The target is a DUF2789 domain-containing protein from Pseudomonadota.

Target sequence: MDTATRDLNTLFDQLGLASSDHDIEDFIHQHGGTLADSMHLHQAPFWNESQSKFLVEAVREDAEWAETVDTLSALLRH

Starting nanobody, numbered sequentially along its chain: QVQLVETGGGLVQAGGSLRLSCAASGNIFSIRVMGWFRQAPGKQRELVAAITRRRFTLYADSVKGRFTISRDNTKGSVYLQMNSLKPEDTAVYYCAATVSYGGGSRFKYWGRGTQVTVSS

All structures and changes in binding described here are computed predictions, unconfirmed by measurement.

## Step 1: Positions 56, 100 and 105

We change the binder's phenylalanine 56 to leucine, serine 100 to glycine and serine 105 to arginine. Phe56, in CDR2, nestles among target Leu8, Ile24, Ile28 and Leu75. In CDR3, Ser100 grazes target Asp70, while the Ser105 backbone hydrogen-bonds to target Ser73, Ala74 and Arg77.

The prediction is that this trio greatly weakens binding. No reliable pose emerges, and no single substitution can be blamed.

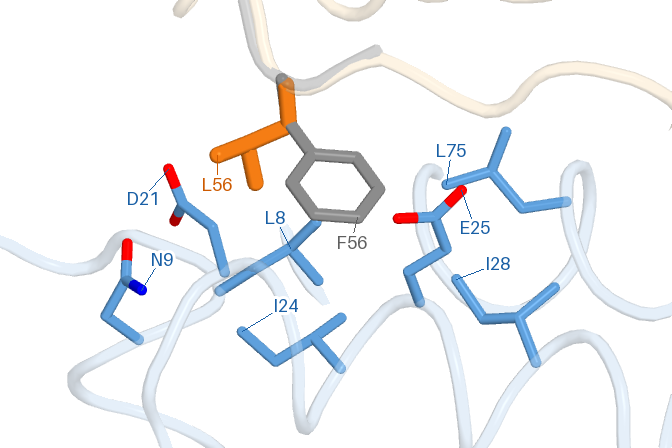
Phenylalanine 56 (old side chain, gray) to leucine (new, orange), with target residues including Leu8, Ile28 and Leu75 in blue. These views use one predicted model apiece and draw its polar contacts as dashes; some don't hold up in repeat predictions, and the text doesn't count them.

## Step 2: Position 104

Changing glycine 104 to arginine alters a CDR3 residue that brushes target His40, Asp70, Ser73 and Arg77.

With arginine in place, the target is predicted to be engaged about as well as by the starting design, which we keep. Arg104 rests against target His40, but binder Tyr101 loses its backbone bond to target Asp70, perhaps cancelling the gain.

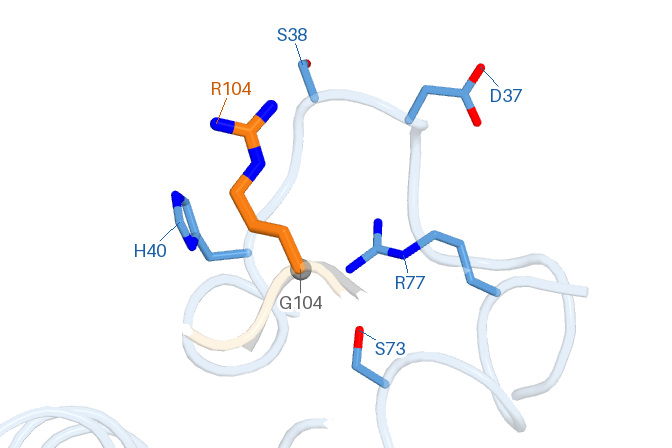
Glycine 104 to arginine, beside target Asp37 and His40.

## Step 3: Positions 53, 54 and 107

This step changes arginine 53 to serine, arginine 54 to histidine and phenylalanine 107 to histidine. In CDR2, Arg53 forms a salt bridge with target Glu67 and Arg54 touches target Asp7. CDR3's Phe107 skims target Ala74.

The combination is likely a wash, and is dropped. None of the new residues holds a steady contact, but binder Val33 and Thr52 gain packing against target Leu75, which may compensate.

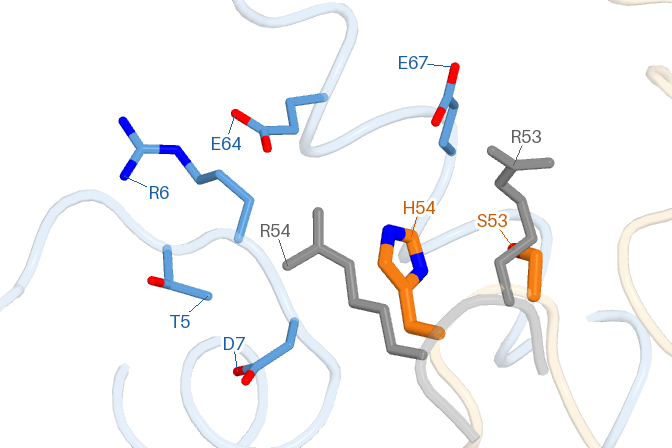
Arginine 53 to serine and arginine 54 to histidine, near target Asp7 and Glu67.

## Step 4: Positions 52, 105 and 107

Next come threonine 52 to valine, serine 105 to arginine and phenylalanine 107 to histidine. Thr52, in CDR2, leans on target Thr71, while Ser105 and Phe107 face the same helix around target Ala74.

In the model, these substitutions sharply weaken binding. No dependable pose is found. Arg105, shared with step 1, is a suspect, though neither step isolates it.

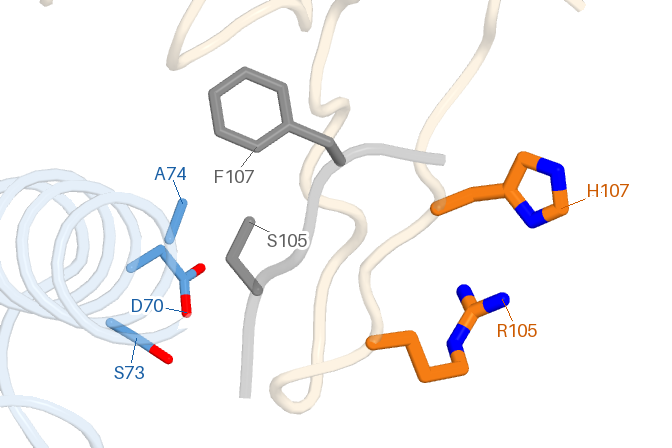
Serine 105 to arginine and phenylalanine 107 to histidine, near target Asp70, Ser73 and Ala74.

## Step 5: Position 105

Here we change only serine 105 to phenylalanine. The serine sits against target Asp70, its backbone bonded to that helix.

This may render the binder far less potent than the best design so far, by prediction. The pose is uncertain, but a bulky ring plausibly keeps the loop from approaching the helix.

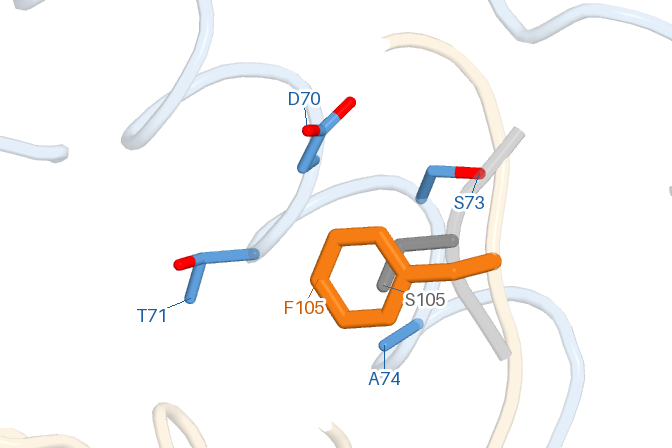
Serine 105 to phenylalanine, beside target Asp70, Ser73 and Ala74.

## Step 6: Positions 32, 102 and 105

We change arginine 32 to histidine, glycine 102 to serine and serine 105 to alanine. CDR1's Arg32 forms a salt bridge with target Glu67, the Gly102 backbone bonds to target His40 and Asp70, and Ser105 lies against that aspartate.

In this variant, the predicted bond with the target is stronger, and all three substitutions carry forward. His32 touches target Glu67 without the salt bridge, and Ser102 keeps the bond to target Asp70. Ala105 adds its own backbone bond there, so its small side chain may seat the loop more closely, though the credit cannot be divided.

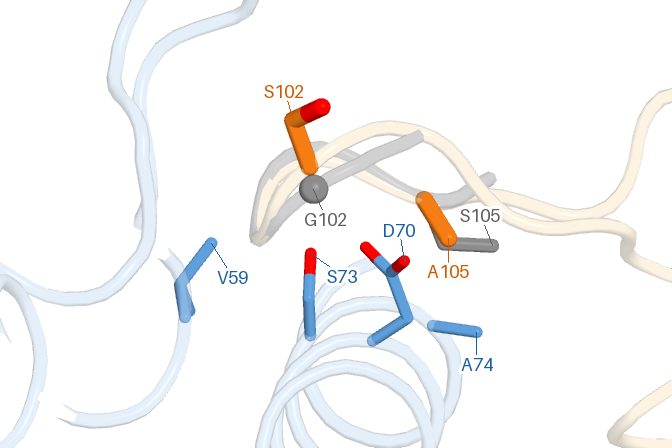
Serine 105 to alanine and glycine 102 to serine, near target Asp70 and Ala74.

## Step 7: Positions 50, 100 and 104

The substitutions are alanine 50 to lysine, serine 100 to lysine and glycine 104 to histidine. CDR2's Ala50 just reaches target Leu75. Ser100 grazes target Asp70, to which the Gly104 backbone bonds.

This set is likely a setback. Lys50 and His104 both hydrogen-bond to the target's backbone, but binder Ala105 loses its bond to target Ala74, and framework residues Phe37 and Leu47 release target His78. The new contacts may cost more than they bring.

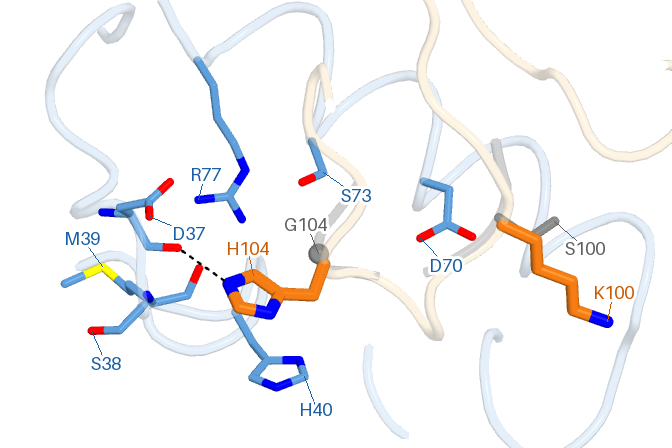
Glycine 104 to histidine and serine 100 to lysine, near target Asp37, His40 and Asp70.

## Step 8: Position 104

Glycine 104 to arginine returns, now on the step 6 design, where the glycine's backbone bonds to target Asp70.

The substitution strengthens predicted binding and is kept. Arg104 retains that bond and adds packing against target His40. Unlike in step 2, nothing is lost elsewhere, which suggests that the altered loop accommodates arginine better.

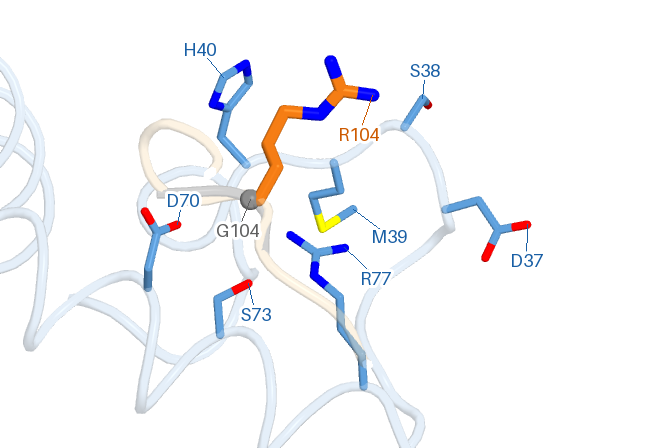
Glycine 104 to arginine, beside target His40 and Asp70.

## Step 9: Position 56

We change phenylalanine 56 to isoleucine. The ring occupies the target's hydrophobic patch around Leu8, Ile24, Ile28 and Leu75.

The expectation is that isoleucine weakens binding severely. The binder shifts, leaving Ile56 against target Asp7. A shorter, branched side chain probably cannot fill the patch as the ring does.

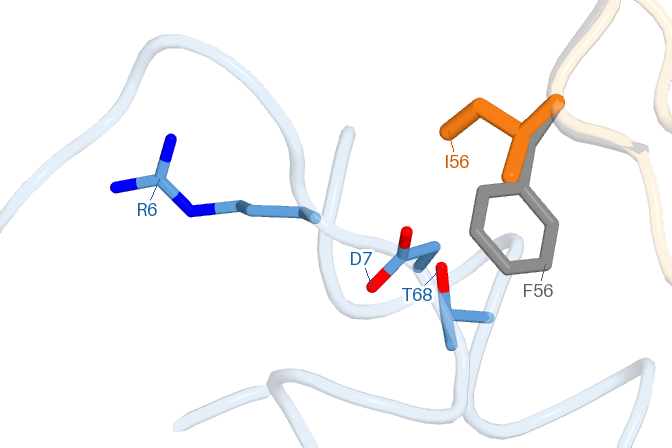
Phenylalanine 56 to isoleucine, with target Arg6, Asp7 and Thr68.

## Step 10: Position 52

This step changes threonine 52 to phenylalanine, where CDR2 meets target Thr71.

With phenylalanine in place, modelled engagement is far worse than for the best design so far. The ring reaches target Glu67 as well as Thr71, but binder Arg54, Phe56 and Leu58 lose contact with target Asp7, Leu75 and His29, respectively. Its bulk seems to pry CDR2 away.

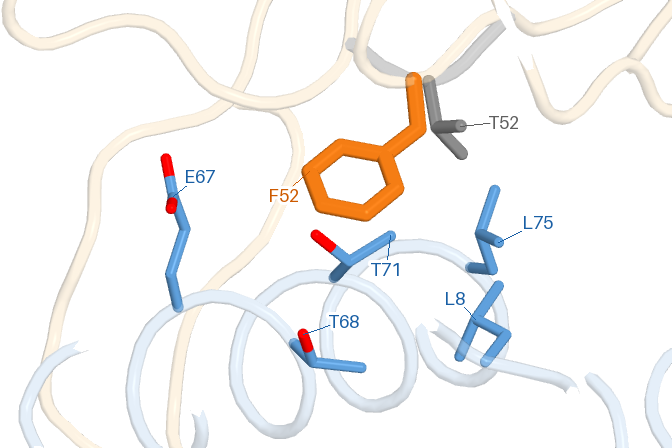
Threonine 52 to phenylalanine, near target Glu67, Thr71 and Leu75.

## Step 11: Position 106

Changing arginine 106 to glutamate reverses a CDR3 charge. Arg106 holds target Asp37 by a salt bridge and a hydrogen bond, but also lies near the target's positive Arg77.

The reversal is likely a setback. Glu106 only brushes target Ala74 and Arg77, suggesting that the hold on Asp37 outweighs any repulsion relieved.

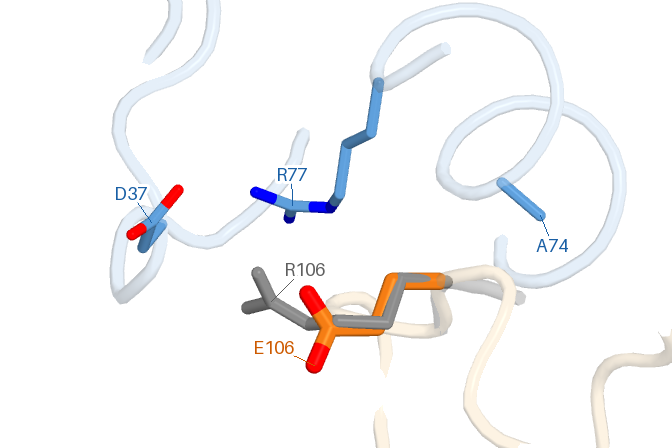
Arginine 106 to glutamate, with target Asp37, Ala74 and Arg77.

## Step 12: Positions 32, 57 and 58

We change histidine 32 to tyrosine, threonine 57 to leucine and leucine 58 to asparagine. His32 touches target Glu67. In CDR2, Thr57 has no lasting contact, and Leu58 lies across target Glu25, Ile28 and His29.

Together they greatly weaken computed binding. Tyr32 additionally reaches target Asp70, but Leu57 and Asn58 make only glancing contacts. Losing the hydrophobic packing of Leu58 is a plausible cause, though it is not tested alone.

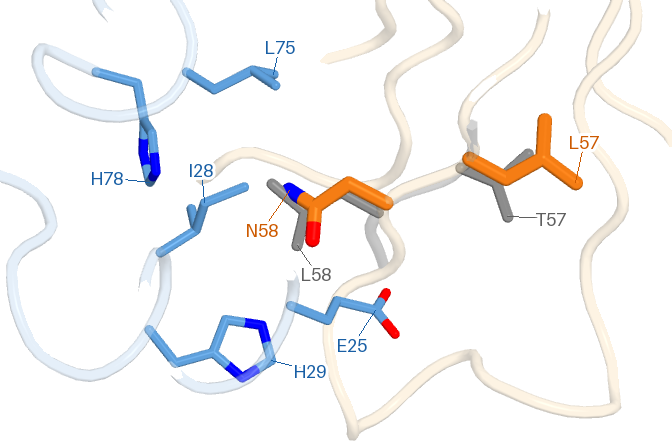
Leucine 58 to asparagine and threonine 57 to leucine, near target Glu25, Ile28 and His29.

## Step 13: Position 98

Next is threonine 98 to arginine, at a CDR3 position resting on target Ala74.

Arginine is predicted to render the binder much less potent. It forms a salt bridge with target Asp70, but binder Tyr101 and Ser102 lose their backbone bonds to that residue. The new side chain appears to compete with its own loop.

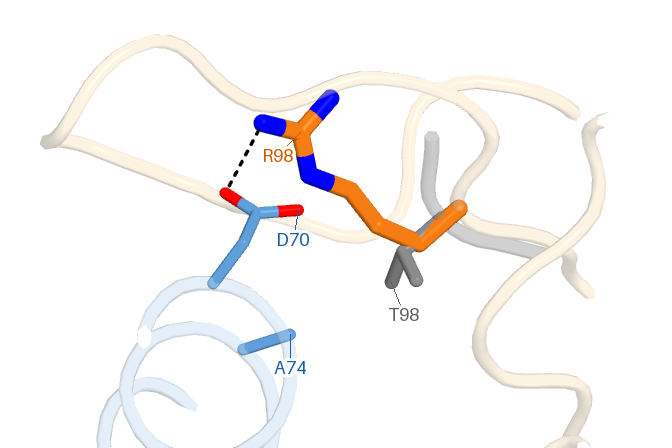
Threonine 98 to arginine, beside target Asp70 and Ala74.

## Step 14: Positions 103, 104 and 105

We change glycine 103 to alanine, arginine 104 to leucine and alanine 105 to valine. All three backbones bond to target Asp70. Gly103 also pairs with target Leu41, and Arg104 touches target His40.

In this variant, the computed bond with the target is far weaker. There is no trustworthy pose to explain why, though extra bulk at 103 or 105 could crowd the loop.

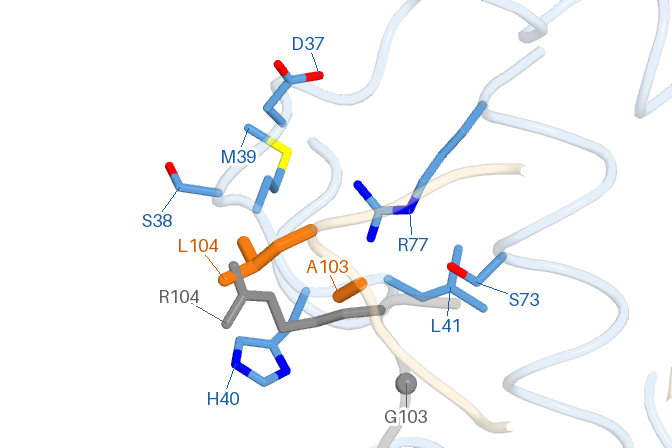
Arginine 104 to leucine and glycine 103 to alanine, near target His40 and Leu41.

## Step 15: Position 54

This step changes arginine 54 to asparagine, where CDR2 touches target Asp7.

The prediction is that binding stays about the same, so Arg54 remains. Asn54 merely skims target Thr5 and Asp7. As in step 3, the arginine's contact seems to matter little.

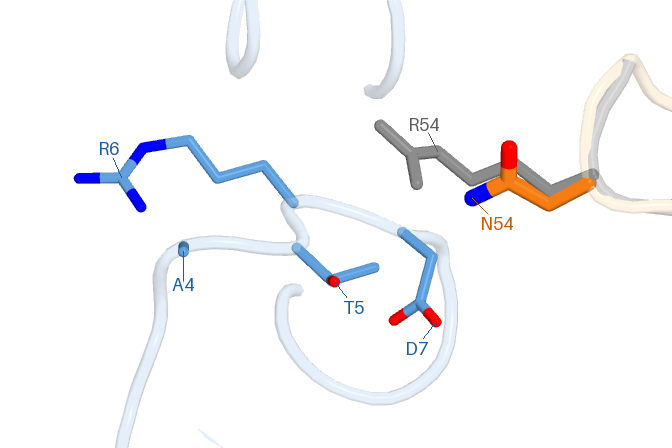
Arginine 54 to asparagine, beside target Thr5 and Asp7.

## Step 16: Positions 100, 104 and 105

The substitutions are serine 100 to asparagine, arginine 104 to lysine and alanine 105 to lysine. Ser100 grazes target Asp70, Ala105 presses against it, and Arg104 leans on target His40.

With these in place, predicted engagement is far worse. No convincing pose appears, but a long side chain at 105 fits the crowding suspected earlier.

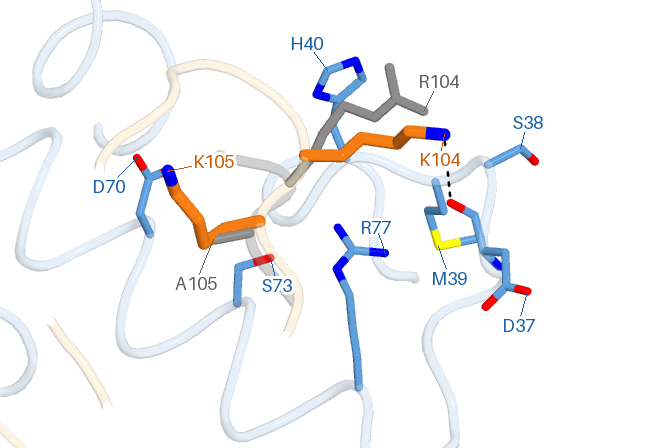
Arginine 104 to lysine and alanine 105 to lysine, near target His40, Asp70 and Ser73.

## Step 17: Position 32

We change histidine 32 to isoleucine, where CDR1 rests on target Glu67.

This is likely an improvement, and it carries forward. Ile32 packs against both target Glu67 and Asp70. Despite those acidic neighbours, fit may matter more here than positive charge.

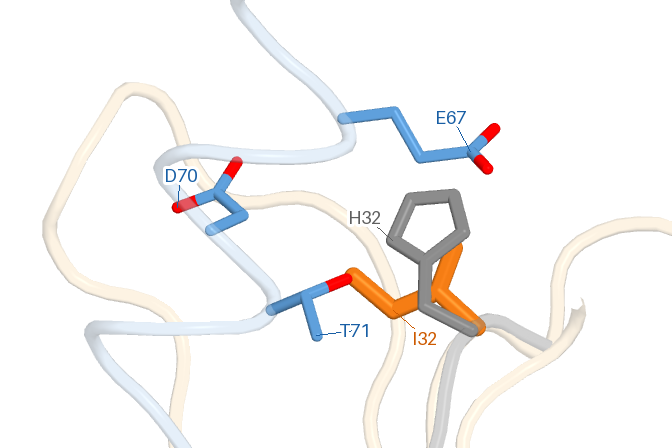
Histidine 32 to isoleucine, beside target Glu67, Asp70 and Thr71.

## Step 18: Position 105

Here we change alanine 105 to aspartate. The alanine's backbone bonds to target Asp70, Ser73, Ala74 and Arg77.

Aspartate drastically weakens modelled binding. Of those bonds only the one to Arg77 survives, and binder Ser102 and Arg104 also lose theirs to target Asp70. Repulsion between the two nearby carboxylates probably unseats the loop.

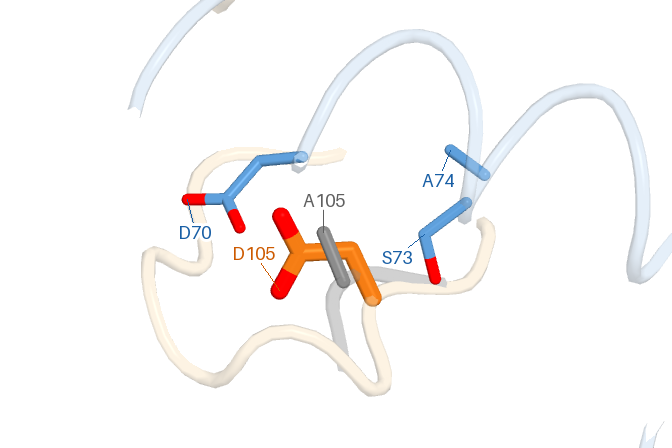
Alanine 105 to aspartate, beside target Asp70, Ser73 and Ala74.

## What this target wants

The best design overall carries Ile32, Ser102, Arg104 and Ala105, and is predicted to bind far better than the start, with a confidently modelled interface.

Final sequence: QVQLVETGGGLVQAGGSLRLSCAASGNIFSIIVMGWFRQAPGKQRELVAAITRRRFTLYADSVKGRFTISRDNTKGSVYLQMNSLKPEDTAVYYCAATVSYSGRARFKYWGRGTQVTVSS

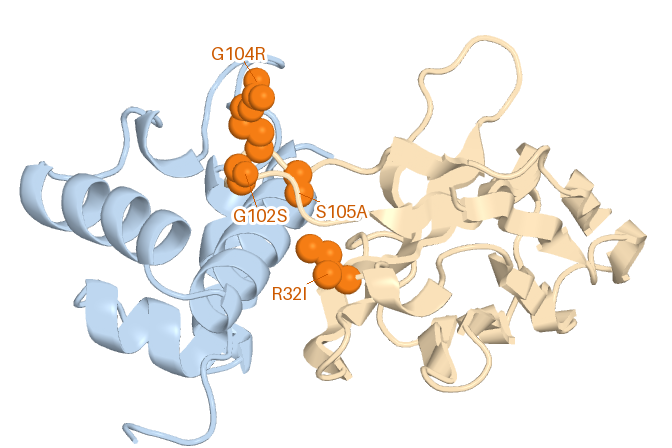
The final complex, with the target pale blue, the binder pale orange and the substituted side chains as orange spheres.

The predictions favor a CDR3 whose backbone, from 101 to 105, gathers hydrogen bonds around target Asp70. That calls for a small, uncharged residue at 105, supported by Arg104 against target His40 and Arg106 paired with target Asp37. They also favor aromatic Phe56 and hydrophobic Leu58 on the patch around target Ile28, compact threonines at 52 and 98, and isoleucine at 32. Binder position 54 appears tolerant.

They argue against bulk or charge at 105, a ring at 52, a smaller side chain at 56, arginine at 98 and an acid at 106. In these models, a new contact tends not to pay when it displaces established ones.